Tuning a nanobody against a DUF2442 protein

The target is a DUF2442 domain-containing protein from Chloroflexota.

Target sequence: MVWIVDAKYVKDYQIWLRFNDNTEKIIDFKQKIFSENRRIFMPLKDMEYFKQVFLNRDSDTIQWPNGADIAPETLYGWQPIPVLQREPAM

Starting nanobody, numbered sequentially along the chain: DVQLVESGGGVVQPGGSLRLSCVASGYTISDSIMGWYRQAPGKEREKVAHIFVDGSTDYADSAKGRFTISRDESKNTVYLQMNSLRPEDTAAYYCRALLLETVEAYWGQGTLVTVSS

The two are predicted to dock like this:
Amino acid sequence: MVWIVDAKYVKDYQIWLRFNDNTEKIIDFKQKIFSENRRIFMPLKDMEYFKQVFLNRDSDTIQWPNGADIAPETLYGWQPIPVLQREPAM
Amino acid sequence: DVQLVESGGGVVQPGGSLRLSCVASGYTISDSIMGWYRQAPGKEREKVAHIFVDGSTDYADSAKGRFTISRDESKNTVYLQMNSLRPEDTAAYYCRALLLETVEAYWGQGTLVTVSS
Repeated sequence: MVWIVDAKYVKDYQIWLRFNDNTEKIIDFKQKIFSENRRIFMPLKDMEYFKQVFLNRDSDTIQWPNGADIAPETLYGWQPIPVLQREPAM
Repeated sequence: DVQLVESGGGVVQPGGSLRLSCVASGYTISDSIMGWYRQAPGKEREKVAHIFVDGSTDYADSAKGRFTISRDESKNTVYLQMNSLRPEDTAAYYCRALLLETVEAYWGQGTLVTVSS
């Protein structure tokens, strides 16, 4: 079972997430938001509203002030933005 | 070029303190999620602490209450204050910068911390 233990707005439509297994992801929500037709998610197209995302400690997932939320299992399954690892030259 | 240089490691007795520094060049640290990681011999690298763009922090359970991550933007430097050190804290400590604009993680070469009597 997965749940979110920390979340931070990064930039644009990107949110950094840490799960209970200490996996961290940056997820880009832009495509999901702009293809979404459900009314509760429509305000998220406004970036200033999207920035108001918070971690709901009772449900252990991210939520927006109007009650929109996304299940932790769904977020865990989404492909994150690939992070390029840059090791120091030896 | 982005570079991270750690310093401040050494040999210390149990209960002692050390302050690690990570000097960044080639970018401004306020534009990144900065972190400290450590790797003990025979173990995988593990998170110790993060400091986020907004200045909020996150700690591994093993570090809570003993270690403090901080930054000084005027010196482009991130610190890890380590108090009440234990033998199990012995590891190579690495600074990591996660640059949000480019989605790149840069690593330093590490600084060694040895806690033994």

All structures and effects here come from computation, not from experiment.

The first variant changes E to K at position 104, in the binder's CDR3, and binding is predicted to be poorer. E104 lies against the target's L84 and R86, forming a salt bridge with the arginine. With lysine, no reliable binding pose emerges, possibly because positive charge now faces positive charge. The starting design remains the reference.

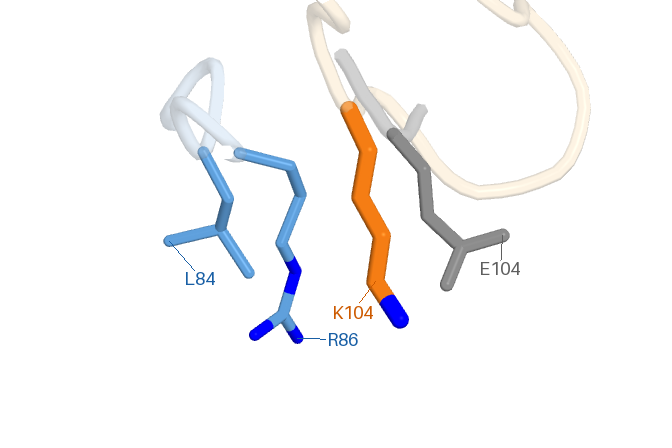
E to K at position 104 beside target L84 and R86, with the old side chain gray, the new one orange and target residues blue. The close-ups each come from a single predicted structure, whose polar contacts are dashed; only those that persist from model to model count as bonds in the text.

Next come R to H at position 96 and E to D at position 104, both in CDR3. Predicted affinity rises sharply. H96 rests against target E24, where R96 made a salt bridge, while D104 keeps no consistent target contact. The binder shifts: its V103 and A105 lose backbone hydrogen bonds to target L84, but its I33 reaches target I26, and its Y37 and R45 meet target N22. This reseating may outweigh the lost salt bridges, though neither mutation can be credited alone. Both are carried into the new reference.

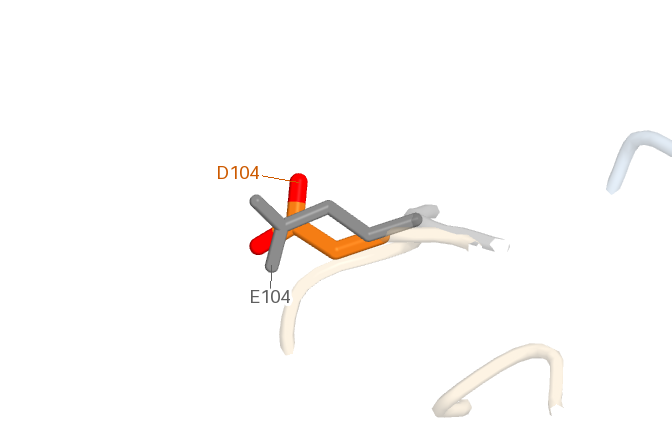
E to D at position 104, with the old binder laid onto the new pose and no target residue close enough to draw.

With D to A at position 58, in CDR2, predicted affinity falls steeply. The binder's D58 sits near the target's D6, so removing it should ease a repulsion, yet the alanine variant finds no dependable pose. That contact does not explain the loss.

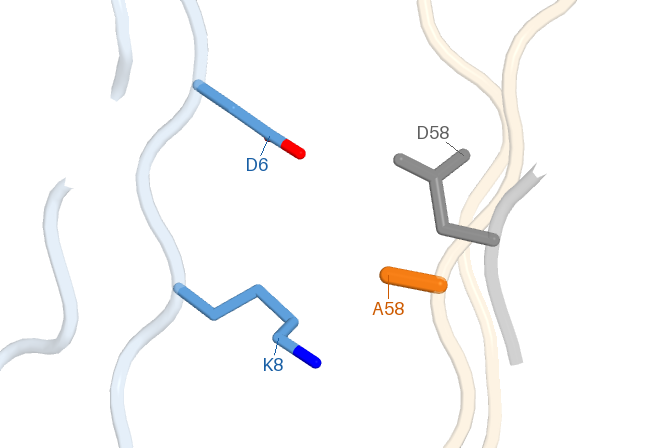
D to A at position 58, with target D6 and K8.

Changing H to E at position 50, also in CDR2, points to a large affinity loss. H50 touches target W16 and hydrogen-bonds to target E24. Glutamate would put one acid beside another and remove a ring from against the tryptophan, which may be why no convincing complex forms.

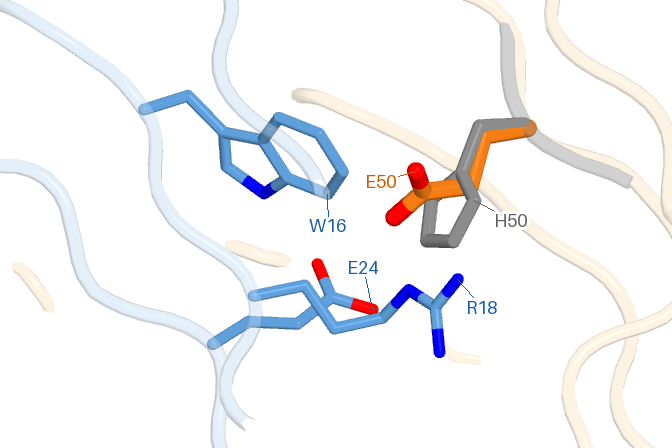
H to E at position 50, laid onto the earlier pose, with target W16, R18 and E24.

Pairing S to F at position 56 with D to F at position 58 is predicted to be very detrimental. The binder's S56 hydrogen-bonds to target K8, which a phenylalanine side chain cannot do, and position 58 trades its charge for bulk. The pose becomes uncertain, and either mutation could be responsible.

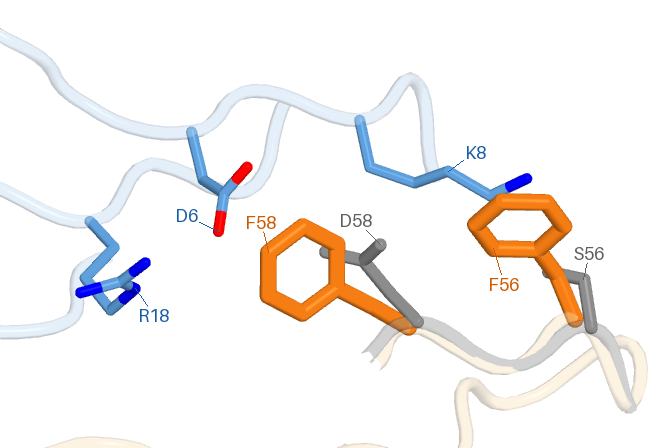
S to F at position 56 and D to F at position 58, laid onto the earlier pose, with target D6, K8 and R18.

After D to S at position 54 and D to W at position 58, modelled binding is greatly reduced. D54, in CDR2, forms a salt bridge with target K8 that neutral serine cannot keep, and tryptophan puts a large ring where D58 neighbors target D6. The variant has no clear placement, and the two effects cannot be separated.

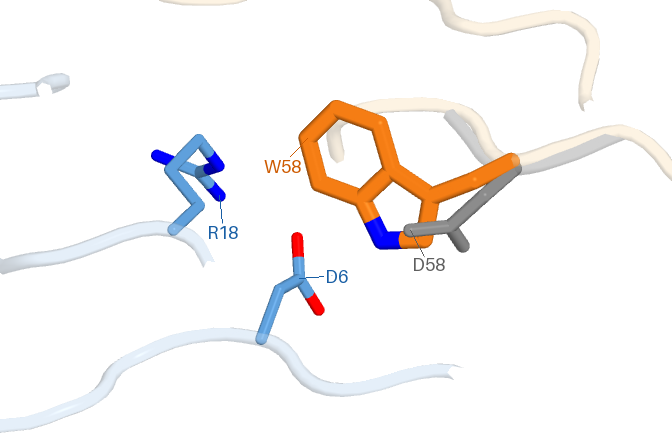
D to W at position 58, laid onto the earlier pose, with target D6 and R18.

If D to Y at position 58 is combined with L to I at position 99, binding is expected to be much poorer. L99, in CDR3, only grazes target I26, and the variant settles into no trustworthy pose. The earlier alanine result makes losing D58 the likelier cause, though I99 is not tested alone.

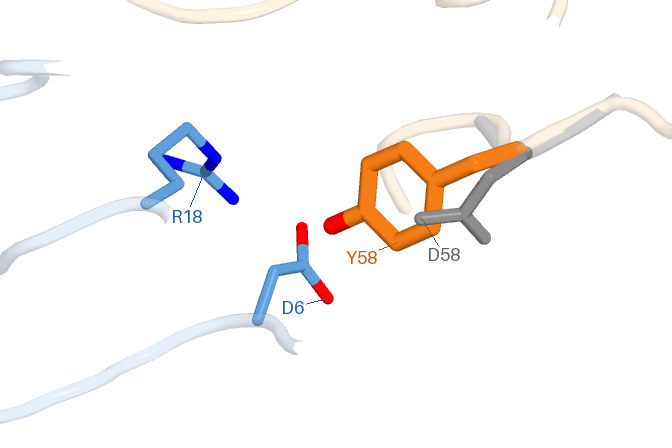
D to Y at position 58, laid onto the earlier pose, with target D6 and R18.

For D to E at position 54, the prediction is far lower affinity. Glutamate keeps the charge that pairs with target K8 but is one carbon longer, and no reliable pose results. This suggests that the position needs aspartate's particular reach or shape as well as its charge.

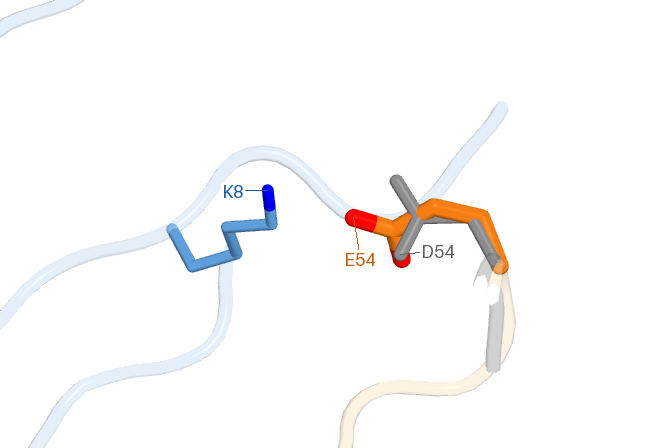
D to E at position 54, laid onto the earlier pose, with target K8.

Under L to I at position 98, in CDR3, predicted affinity goes up. Both side chains lie against target E24, K25 and I26, so the contacts alone do not explain the gain. Isoleucine branches closer to the backbone and may fit this stretch of strand more snugly. I98 joins the reference.

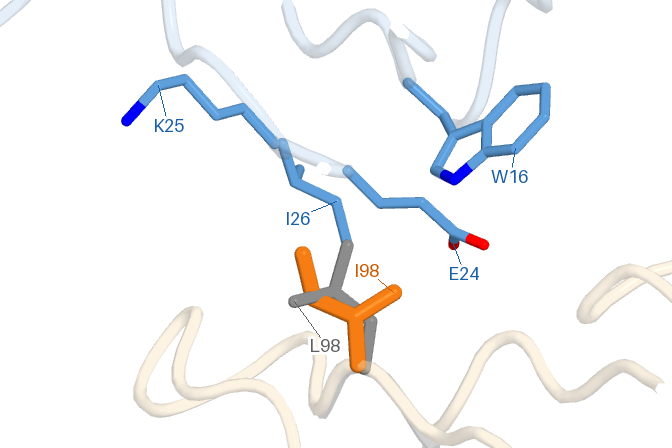
L to I at position 98, with target W16, E24, K25 and I26.

Making I to F at position 33 together with I to Y at position 98 signals a major loss in predicted affinity. I33, in CDR1, touches target W16 and I26, and I98 covers E24 through I26. With both aromatics the pose is unresolved, perhaps because one or both rings crowd this patch.

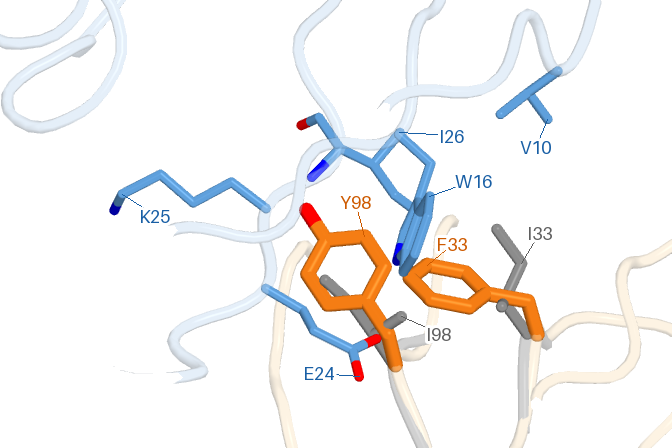
I to Y at position 98 and I to F at position 33, laid onto the earlier pose, with target V10, W16, E24, K25 and I26.

As far as predicted binding goes, S to T at position 56 is about neutral. Threonine keeps the hydroxyl and the hydrogen bond to target K8, and its extra methyl seems to matter little. The reference retains serine.

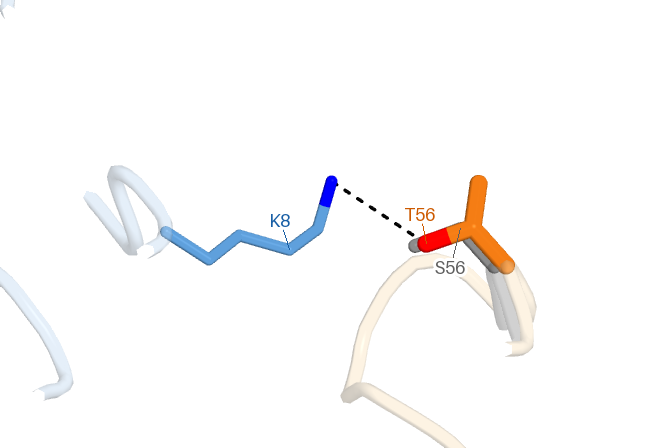
S to T at position 56, with target K8.

Following D to Q at position 54, computed binding is much weaker. Glutamine is longer and uncharged, so it cannot reproduce the salt bridge to target K8, and the complex cannot be placed with confidence.

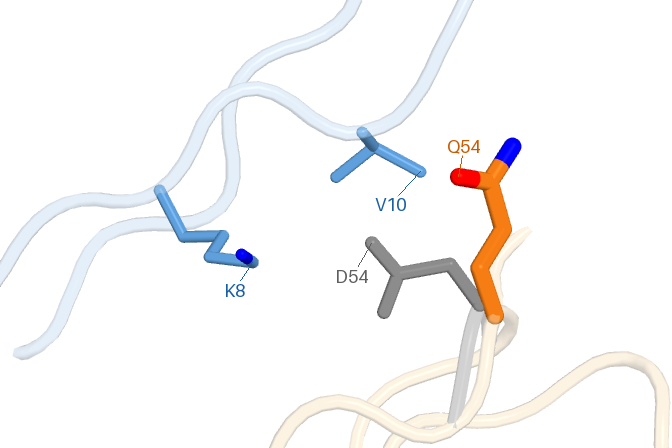
D to Q at position 54, laid onto the earlier pose, with target K8 and V10.

If D to P is made at position 54, binding is expected to be far poorer. Proline offers target K8 no charge and also constrains the CDR2 backbone. Either could account for the lack of a credible pose.

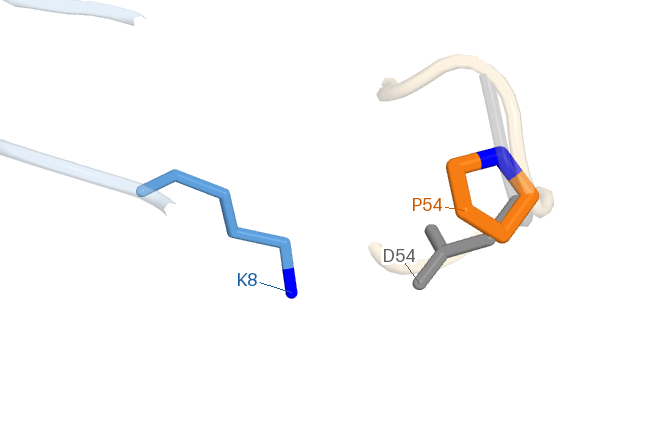
D to P at position 54, laid onto the earlier pose, with target K8.

The pair D to S at position 54 and L to N at position 100 registers a large drop in predicted affinity. In the reference, D54 pairs with target K8, and L100 in CDR3 nestles against V10, K11 and I26. The variant docks differently: S54 hydrogen-bonds to target D46 and touches E48, while N100 meets P43. Giving up both a charged and a hydrophobic anchor plausibly releases the original site.

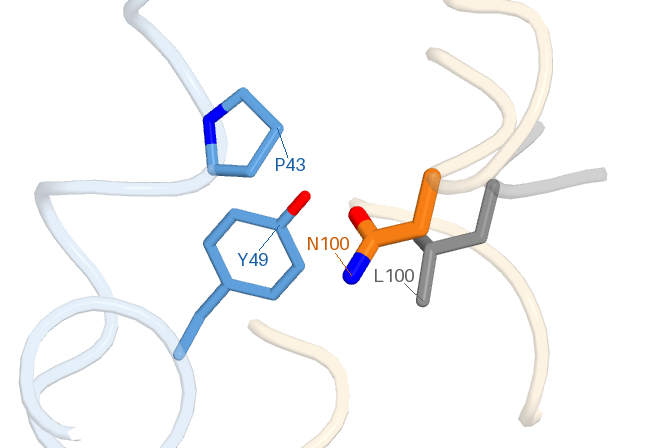
L to N at position 100, with the old binder laid onto the new pose, beside target P43 and Y49.

Under D to R at position 58 and I to L at position 98, modelled affinity goes down a long way. R58 turns the repulsion with target D6 into a salt bridge and touches W16, but the binder shifts. L98 lies on target V83 instead of E24 through I26, binder I33 leaves W16 and I26 for V10, and binder Y37 leaves N22. Even with another new salt bridge, from binder K47 to target E24, the added charge pairing apparently cannot repay the lost packing. Leucine held the strand in an earlier reference, which hints that R58 drives the shift.

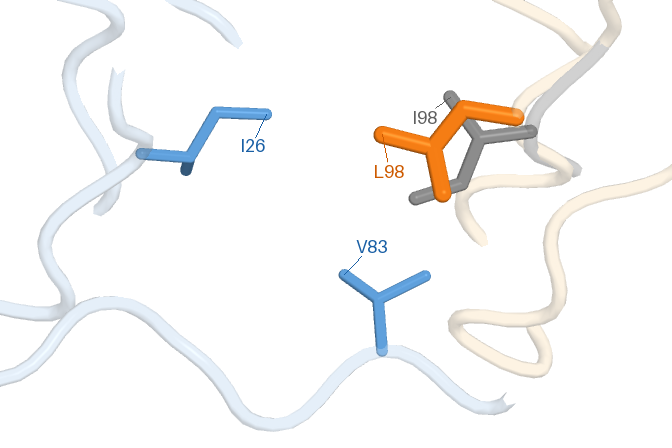
I to L at position 98, with the old binder laid onto the new pose, beside target I26 and V83.

Combining F to L at position 52 with I to Q at position 98 points to a severe loss in predicted affinity. F52, in CDR2, rests against target K8 and W16. Leucine removes that ring, while glutamine puts a polar group where I98 meets target I26. No well-defined pose remains, and the blame cannot be divided.

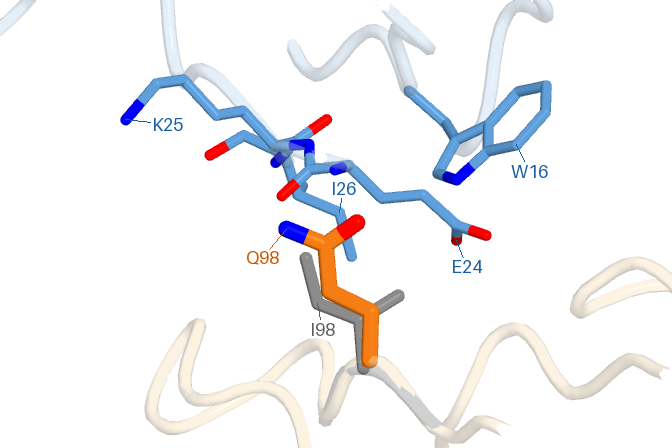
I to Q at position 98, laid onto the earlier pose, with target W16, E24, K25 and I26.

The best design overall carries R to H at position 96, L to I at position 98 and E to D at position 104. It is predicted to bind far better than the start, with moderate confidence in the modelled interface.

Final sequence: DVQLVESGGGVVQPGGSLRLSCVASGYTISDSIMGWYRQAPGKEREKVAHIFVDGSTDYADSAKGRFTISRDESKNTVYLQMNSLRPEDTAAYYCHAILLETVDAYWGQGTLVTVSS

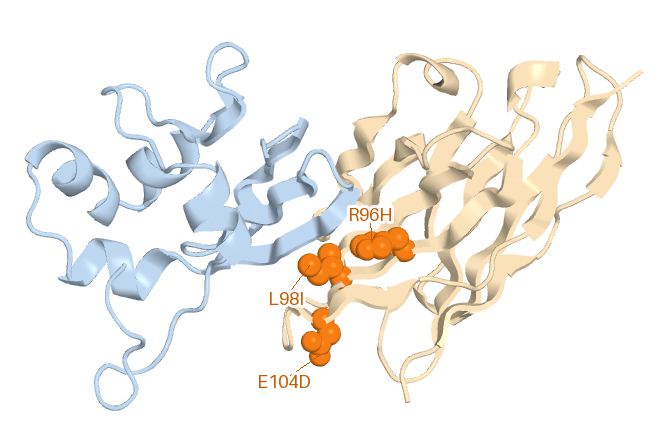
The whole final complex, with the target pale blue, the binder pale orange and side chains that differ from the start as orange spheres.

The predictions favor a binder that covers the target's strands around K8, W16, E24 and I26. For target K8, they favor aspartate at binder position 54, where even glutamate fares badly, and serine or threonine at 56. Target W16 is met by the binder's I33, H50 and F52, and target E24 takes hydrogen bonds from Y37, H50 and H96. Around target I26, the favored design uses aliphatic side chains at 33, 98, 100 and 103, with isoleucine preferred over leucine at 98.

The predictions also favor keeping D58 despite its acidic neighbor, since every variant replacing it does much worse. They argue against glutamate at 50, lysine at 104 and, less certainly because these mutations come in pairs, aromatics at 33 and 98 or polar side chains at 98 and 100. Extra salt bridges appear to be a poor trade when the packing on target W16 and I26 is lost.